Editing a minibinder against a bacterial response regulator

A phenylalanine ring stands out on one helix of the target, a bacterial response regulator, amid a largely polar site of helices and loops. The binder is an 82-residue helical miniprotein. Nobody has measured binding here: every structure and outcome comes from computer prediction.

Target sequence: MKKTFTILVADRNRNIRDFLRRELSAEGYEVAVAGDGGQILAEIERENGVDLLVFDLEIPDADSSKIFEKIQRRQPPLPVVIHTFLTEESERDFSLNKGEIYIEKSGNIDLLKTAIADMLKRFYPDHPLNTGPADLAR

Starting binder: SEEERERRRVIRDQILSLKILLYYVLAKNYDYVIDVIGELFSNFEYAKSTKKFLKKLPKIKDIEEMKRRIREEIERLKKELQ

Each variant edits the binder and is compared with the template, the best design so far.

Q: I'm weighing K19Y, in the first helix, where Lys19 only grazes target Ser106. Is it predicted to bind better or worse?

A: Better, and it becomes the template. Tyr19 rests against target Ser106 and Gly107, probably because a flat ring suits the exposed backbone of that loop. Binder Ser17 and Ile20 also pick up target Asn15, and the salt bridge to target Arg12 passes from binder Glu6 to Asp13.

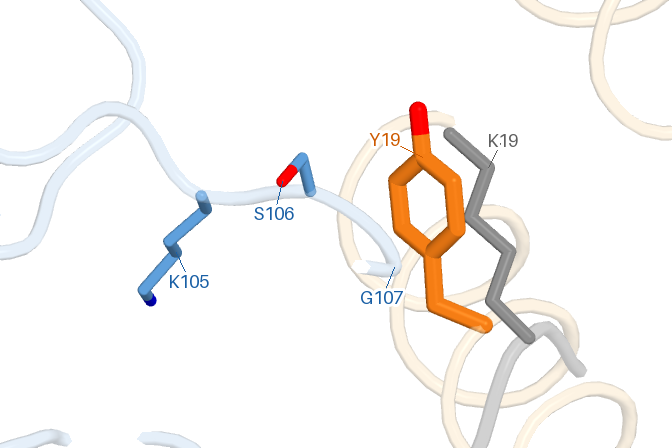
K19Y beside target Lys105, Ser106 and Gly107, with the old side chain gray, the new one orange and target residues blue. The close-ups each come from a single predicted structure, whose polar contacts are dashed; some don't hold up in repeat predictions, and the text doesn't count them.

Q: Leu40, in the second helix, leans on target Asn15. What does L40N do to predicted affinity?

A: It lowers it sharply, leaving no reliable binding pose. Leucine may supply nonpolar packing that a polar amide cannot.

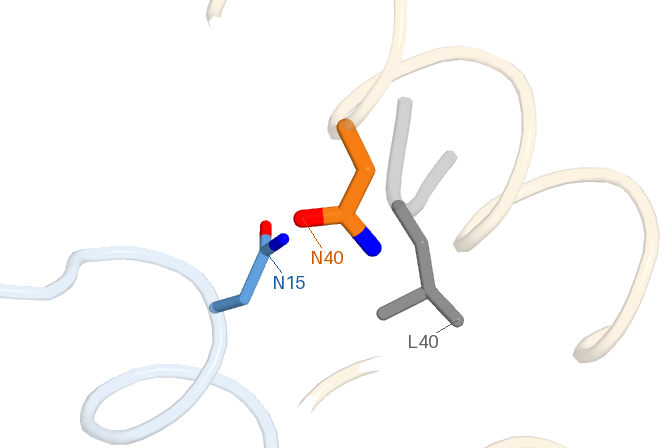
L40N overlaid on the template pose, near target Asn15.

Q: Glu39, in the second helix, forms a salt bridge with target Arg22 and lies near the like-charged target Asp18. Which way does modelled binding move with E39M?

A: Steeply downward. Met39 merely brushes target Asn15, which binder Ser17 and Ile20 no longer touch. Losing the acid seems to outweigh any relief from repulsion.

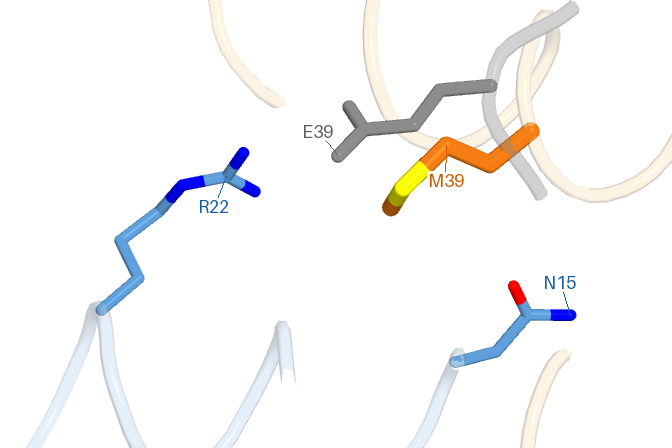
E39M with target Asn15 and Arg22.

Q: Arg5, early in the first helix, just reaches target Glu89. Is R5K expected to keep, gain or lose binding?

A: It is likely to lose a great deal, and the model cannot place it with confidence. The charge is kept, and so faint a contact does not explain the drop.

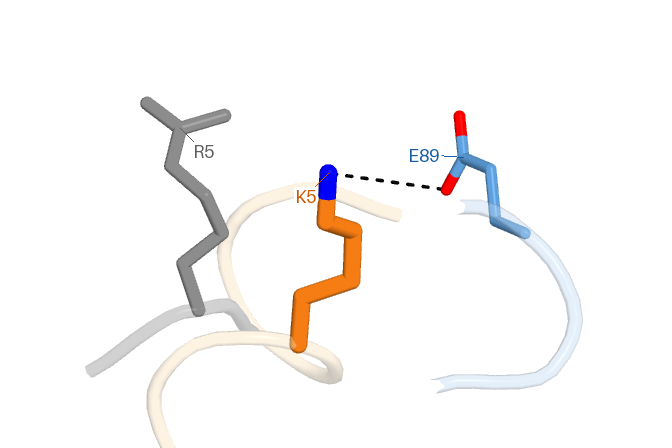
R5K with target Glu89.

Q: Tyr30, in the second helix, has no consistent contact with the target. Is Y30R a stronger binder?

A: No, it is predicted to be much weaker, with no settled pose. The contacts offer no reason, though the ring might support the binder's own fold.

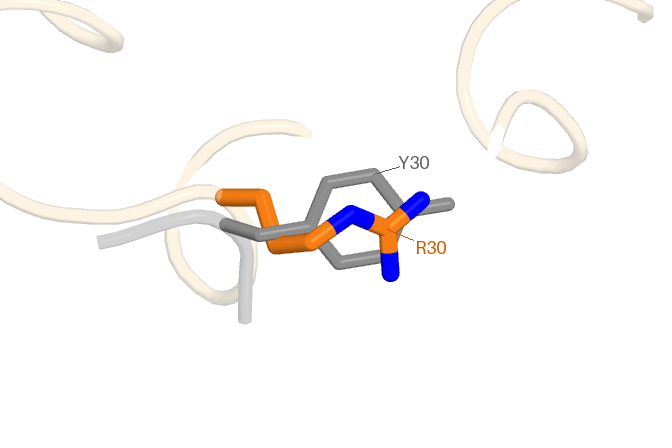
Y30R overlaid on the template pose, with no target residue close enough to draw.

Q: Asn43, in the second helix, nestles against target Arg14 and Asn15 and hydrogen-bonds to both. Does N43M improve binding, or is it a liability?

A: It is a serious liability in the prediction, and its placement is uncertain. Methionine presumably cannot replace the amide's hydrogen bonds.

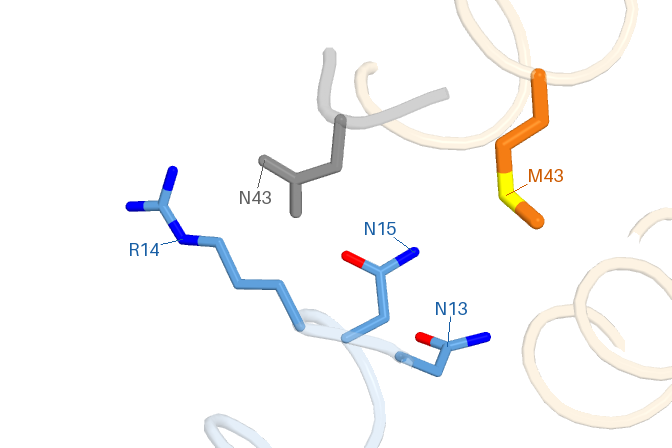
N43M overlaid on the template pose, near target Asn13, Arg14 and Asn15.

Q: Arg9, in the first helix, lies against target Arg12 despite their like charges. Would R9L bind better or worse?

A: Far worse, by prediction, and no convincing pose emerges. Arginines can stack their flat tips, so a long polar side chain may suit this spot better than the charges suggest.

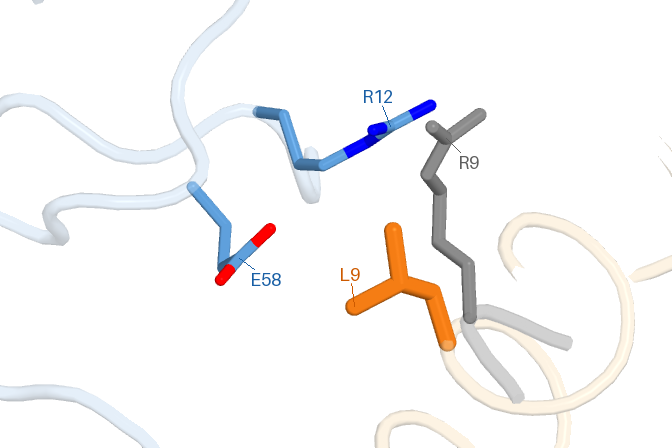
R9L with target Arg12 and Glu58.

Q: Phe44, in a binder loop, sits against target Asn13 and Asn15. What does F44Y do to computed affinity?

A: It lowers it greatly. Tyr44 keeps only a glancing contact with target Asn15, which suggests the added hydroxyl is hard to accommodate and displaces the ring.

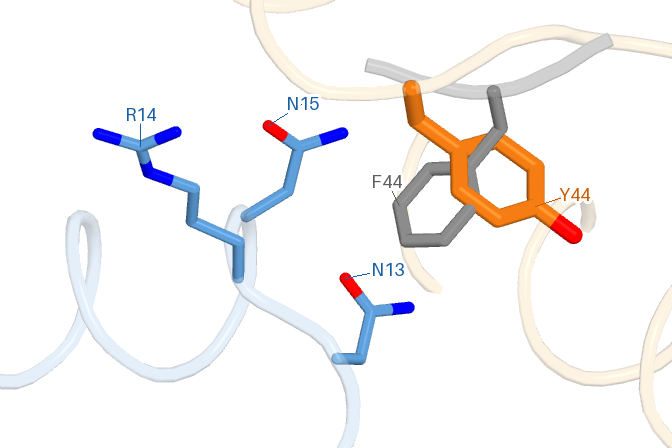
F44Y with target Asn13, Arg14 and Asn15.

Q: Which direction does binding take with E39R, which replaces the glutamate near target Asp18 and paired with target Arg22?

A: Predicted binding falls a long way, and the pose is unresolved. Arginine could in principle pair with target Asp18, but it removes the acid, as methionine does, and probably repels target Arg22.

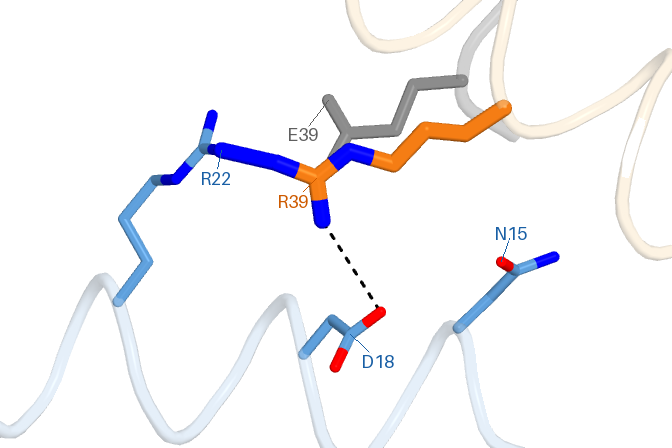
E39R with target Asn15, Asp18 and Arg22.

Q: Leu16, in the first helix, fits against target Ile16, Phe85 and Lys105. Should L16K keep, gain or lose binding?

A: It is expected to lose binding. The binder adopts a different pose, with Lys16 touching target Phe85 and forming a salt bridge with target Glu58. The charge likely sits poorly in the original greasy patch, and the new pairing does not compensate.

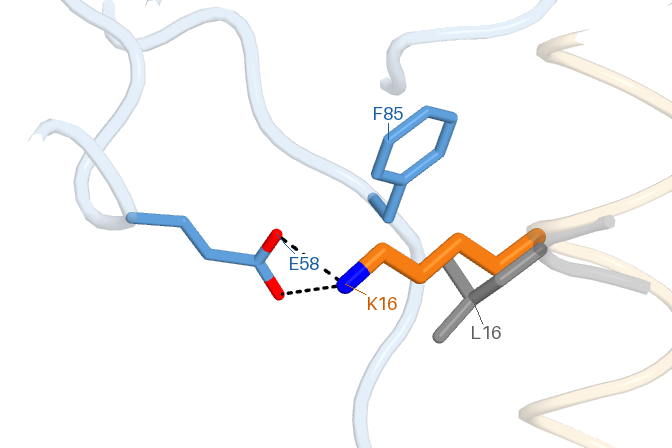
L16K with target Glu58 and Phe85, the old binder overlaid on the new pose.

Q: Tyr19 covers target Ser106 and Gly107. Does Y19I make a stronger binder?

A: No, a far weaker one in the model, with no dependable pose. As lysine also does worse than tyrosine here, the ring's reach and flat face seem to count for more than greasiness alone.

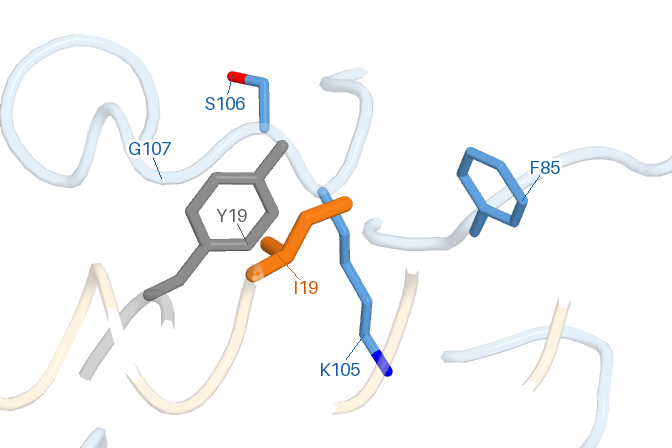
Y19I with target Phe85, Lys105, Ser106 and Gly107.

Q: Is N43D an improvement or a liability, given that Asn43 hydrogen-bonds to target Arg14 and Asn15?

A: A large predicted liability; the model finds no firm placement. Aspartate keeps the shape but adds charge and, like methionine, lacks a side-chain hydrogen-bond donor. The neutral amide appears to be what this position needs.

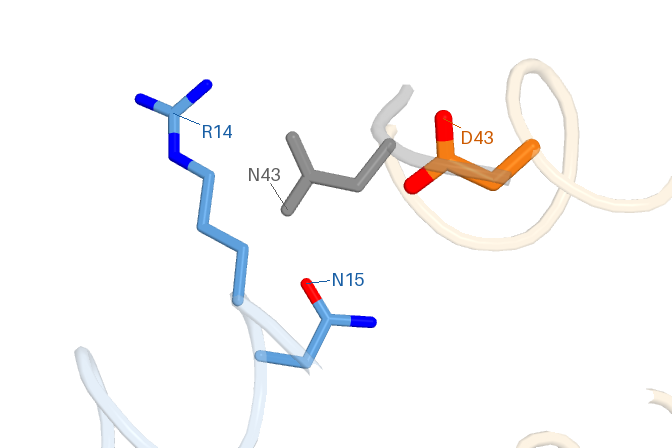
N43D overlaid on the template pose, near target Arg14 and Asn15.

Q: I'm considering L16G, which removes the leucine side chain lying on target Ile16, Phe85 and Lys105. Is that better or worse?

A: Neither; predicted binding is about the same, and the template stays. Gly16 scarcely meets target Ile16 and Phe85. Binder Glu6 regains target Arg12, Arg9 reaches target Glu58, and Asp13 switches to a backbone hydrogen bond with target Asn13. Meanwhile binder Glu39 loses its salt bridge and Leu40 leaves target Asn15. These shifts may cancel, and an empty space seems easier to tolerate here than lysine's charge.

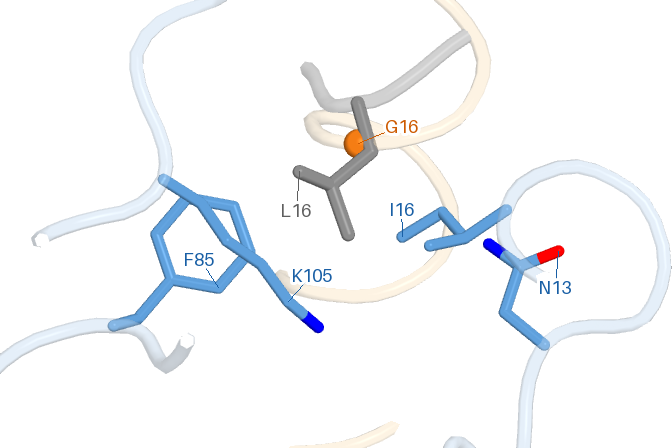
L16G with target Asn13, Ile16, Phe85 and Lys105.

Q: Ala27, late in the first helix, makes no lasting target contact. What does A27K do to affinity?

A: It raises predicted affinity, and this variant becomes the template. Lys27 makes no lasting contact either. Binder Tyr24 now leans on target Glu23, while the hydrogen bonds from binder Ser17 to target Asn15 and binder Asn43 to target Arg14 disappear. Attraction to target Glu23 at a distance is possible, but the contacts leave the gain unexplained.

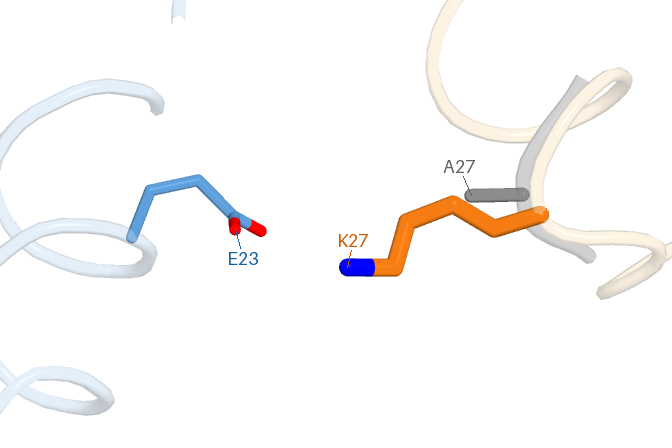
A27K with target Glu23.

Q: Tyr32, in the second helix, lies along target Arg22 and hydrogen-bonds to it. Where does binding go with Y32F?

A: Upward, in the prediction, so the edit joins the template. Phe32 still lies against target Arg22, and binder Ser17 recovers its hydrogen bond to target Asn15. The ring, rather than the hydroxyl, is apparently the useful part.

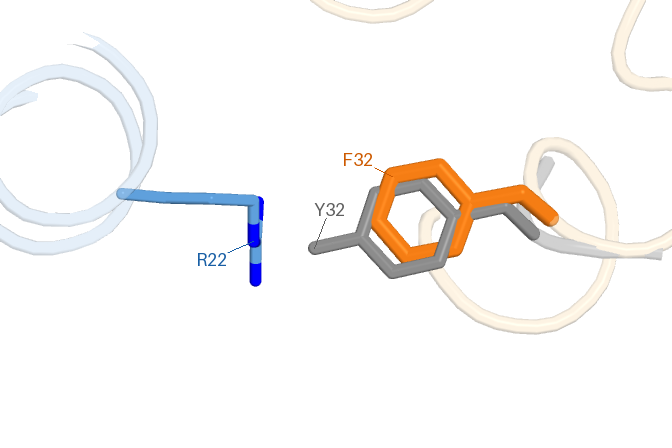
Y32F with target Arg22.

Q: Ser17, in the first helix, hydrogen-bonds to target Asn15. Is S17D likely to keep, gain or lose binding?

A: It is predicted to lose much of it. Asp17 presses on target Asn15 and hydrogen-bonds to it and to target Asn13. However, binder Asp13 loses its bond to target Asn13, and binder Tyr24 its packing on target Glu23. The new acid may compete with binder Asp13, one helical turn away, and be costly to bury.

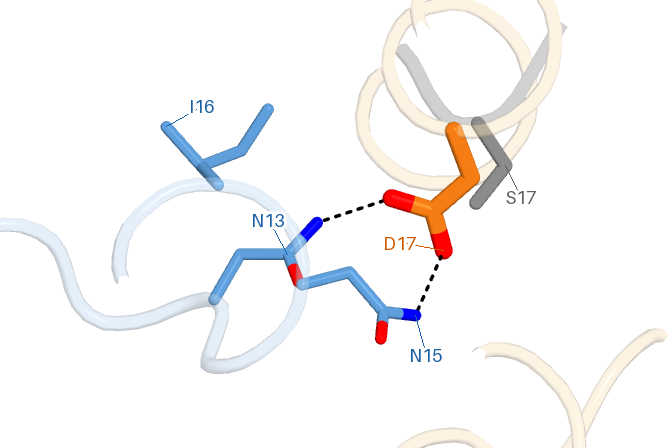
S17D with target Asn13, Asn15 and Ile16.

Q: Is E39Y, which replaces the salt-bridge partner of target Arg22, a stronger binder?

A: No, it is computed to be much weaker, without a trustworthy pose. Methionine, arginine and tyrosine all fare badly here, which points to a preference for the acid, although L16G shows that the bridge itself can lapse without a net cost.

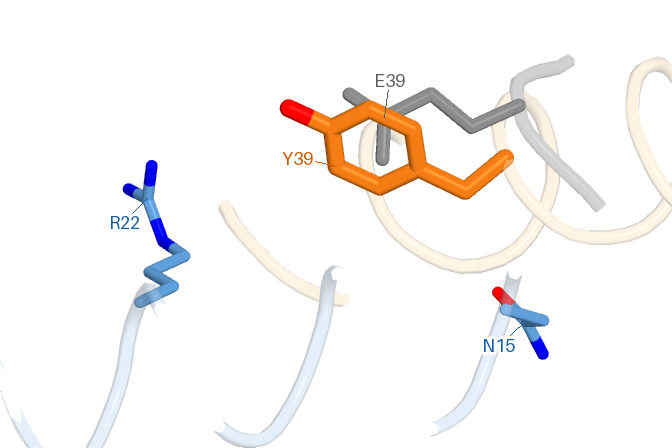
E39Y with target Asn15 and Arg22.

The best design is K19Y+A27K+Y32F. It is predicted to bind far better than the starting binder, with a confidently modelled interface.

Final binder: SEEERERRRVIRDQILSLYILLYYVLKKNYDFVIDVIGELFSNFEYAKSTKKFLKKLPKIKDIEEMKRRIREEIERLKKELQ

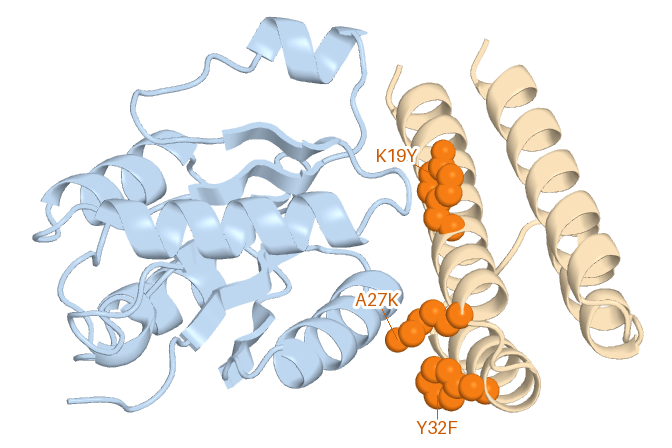
The final complex, with the target pale blue, the binder pale orange and the side chains that differ from the start as orange spheres.

On the binder's first helix, the predictions favor tyrosine at 19 over target Ser106 and Gly107, arginine at 9 against target Arg12, and a small neutral serine at 17. Binder Leu16 covers target Ile16 and Phe85, though glycine is tolerated. Binder Ile20, Tyr23 and Tyr24 surround target Phe19, but no variant tests them.

Around target Asn15, the predictions favor leucine at binder position 40, a neutral amide at 43 and phenylalanine at 44. Target Arg22 is best met by an acid at 39 and a plain aromatic ring at 32. Binder Lys27, Arg5 and Tyr30 are also preferred, for reasons the contacts do not reveal.

The changes the predictions disfavor are lysine at 16, aspartate at 17 or 43, and removing Arg9 or Glu39 just because a like charge lies nearby. A new salt bridge or hydrogen bond is no guarantee of better predicted binding when the surrounding contacts give way.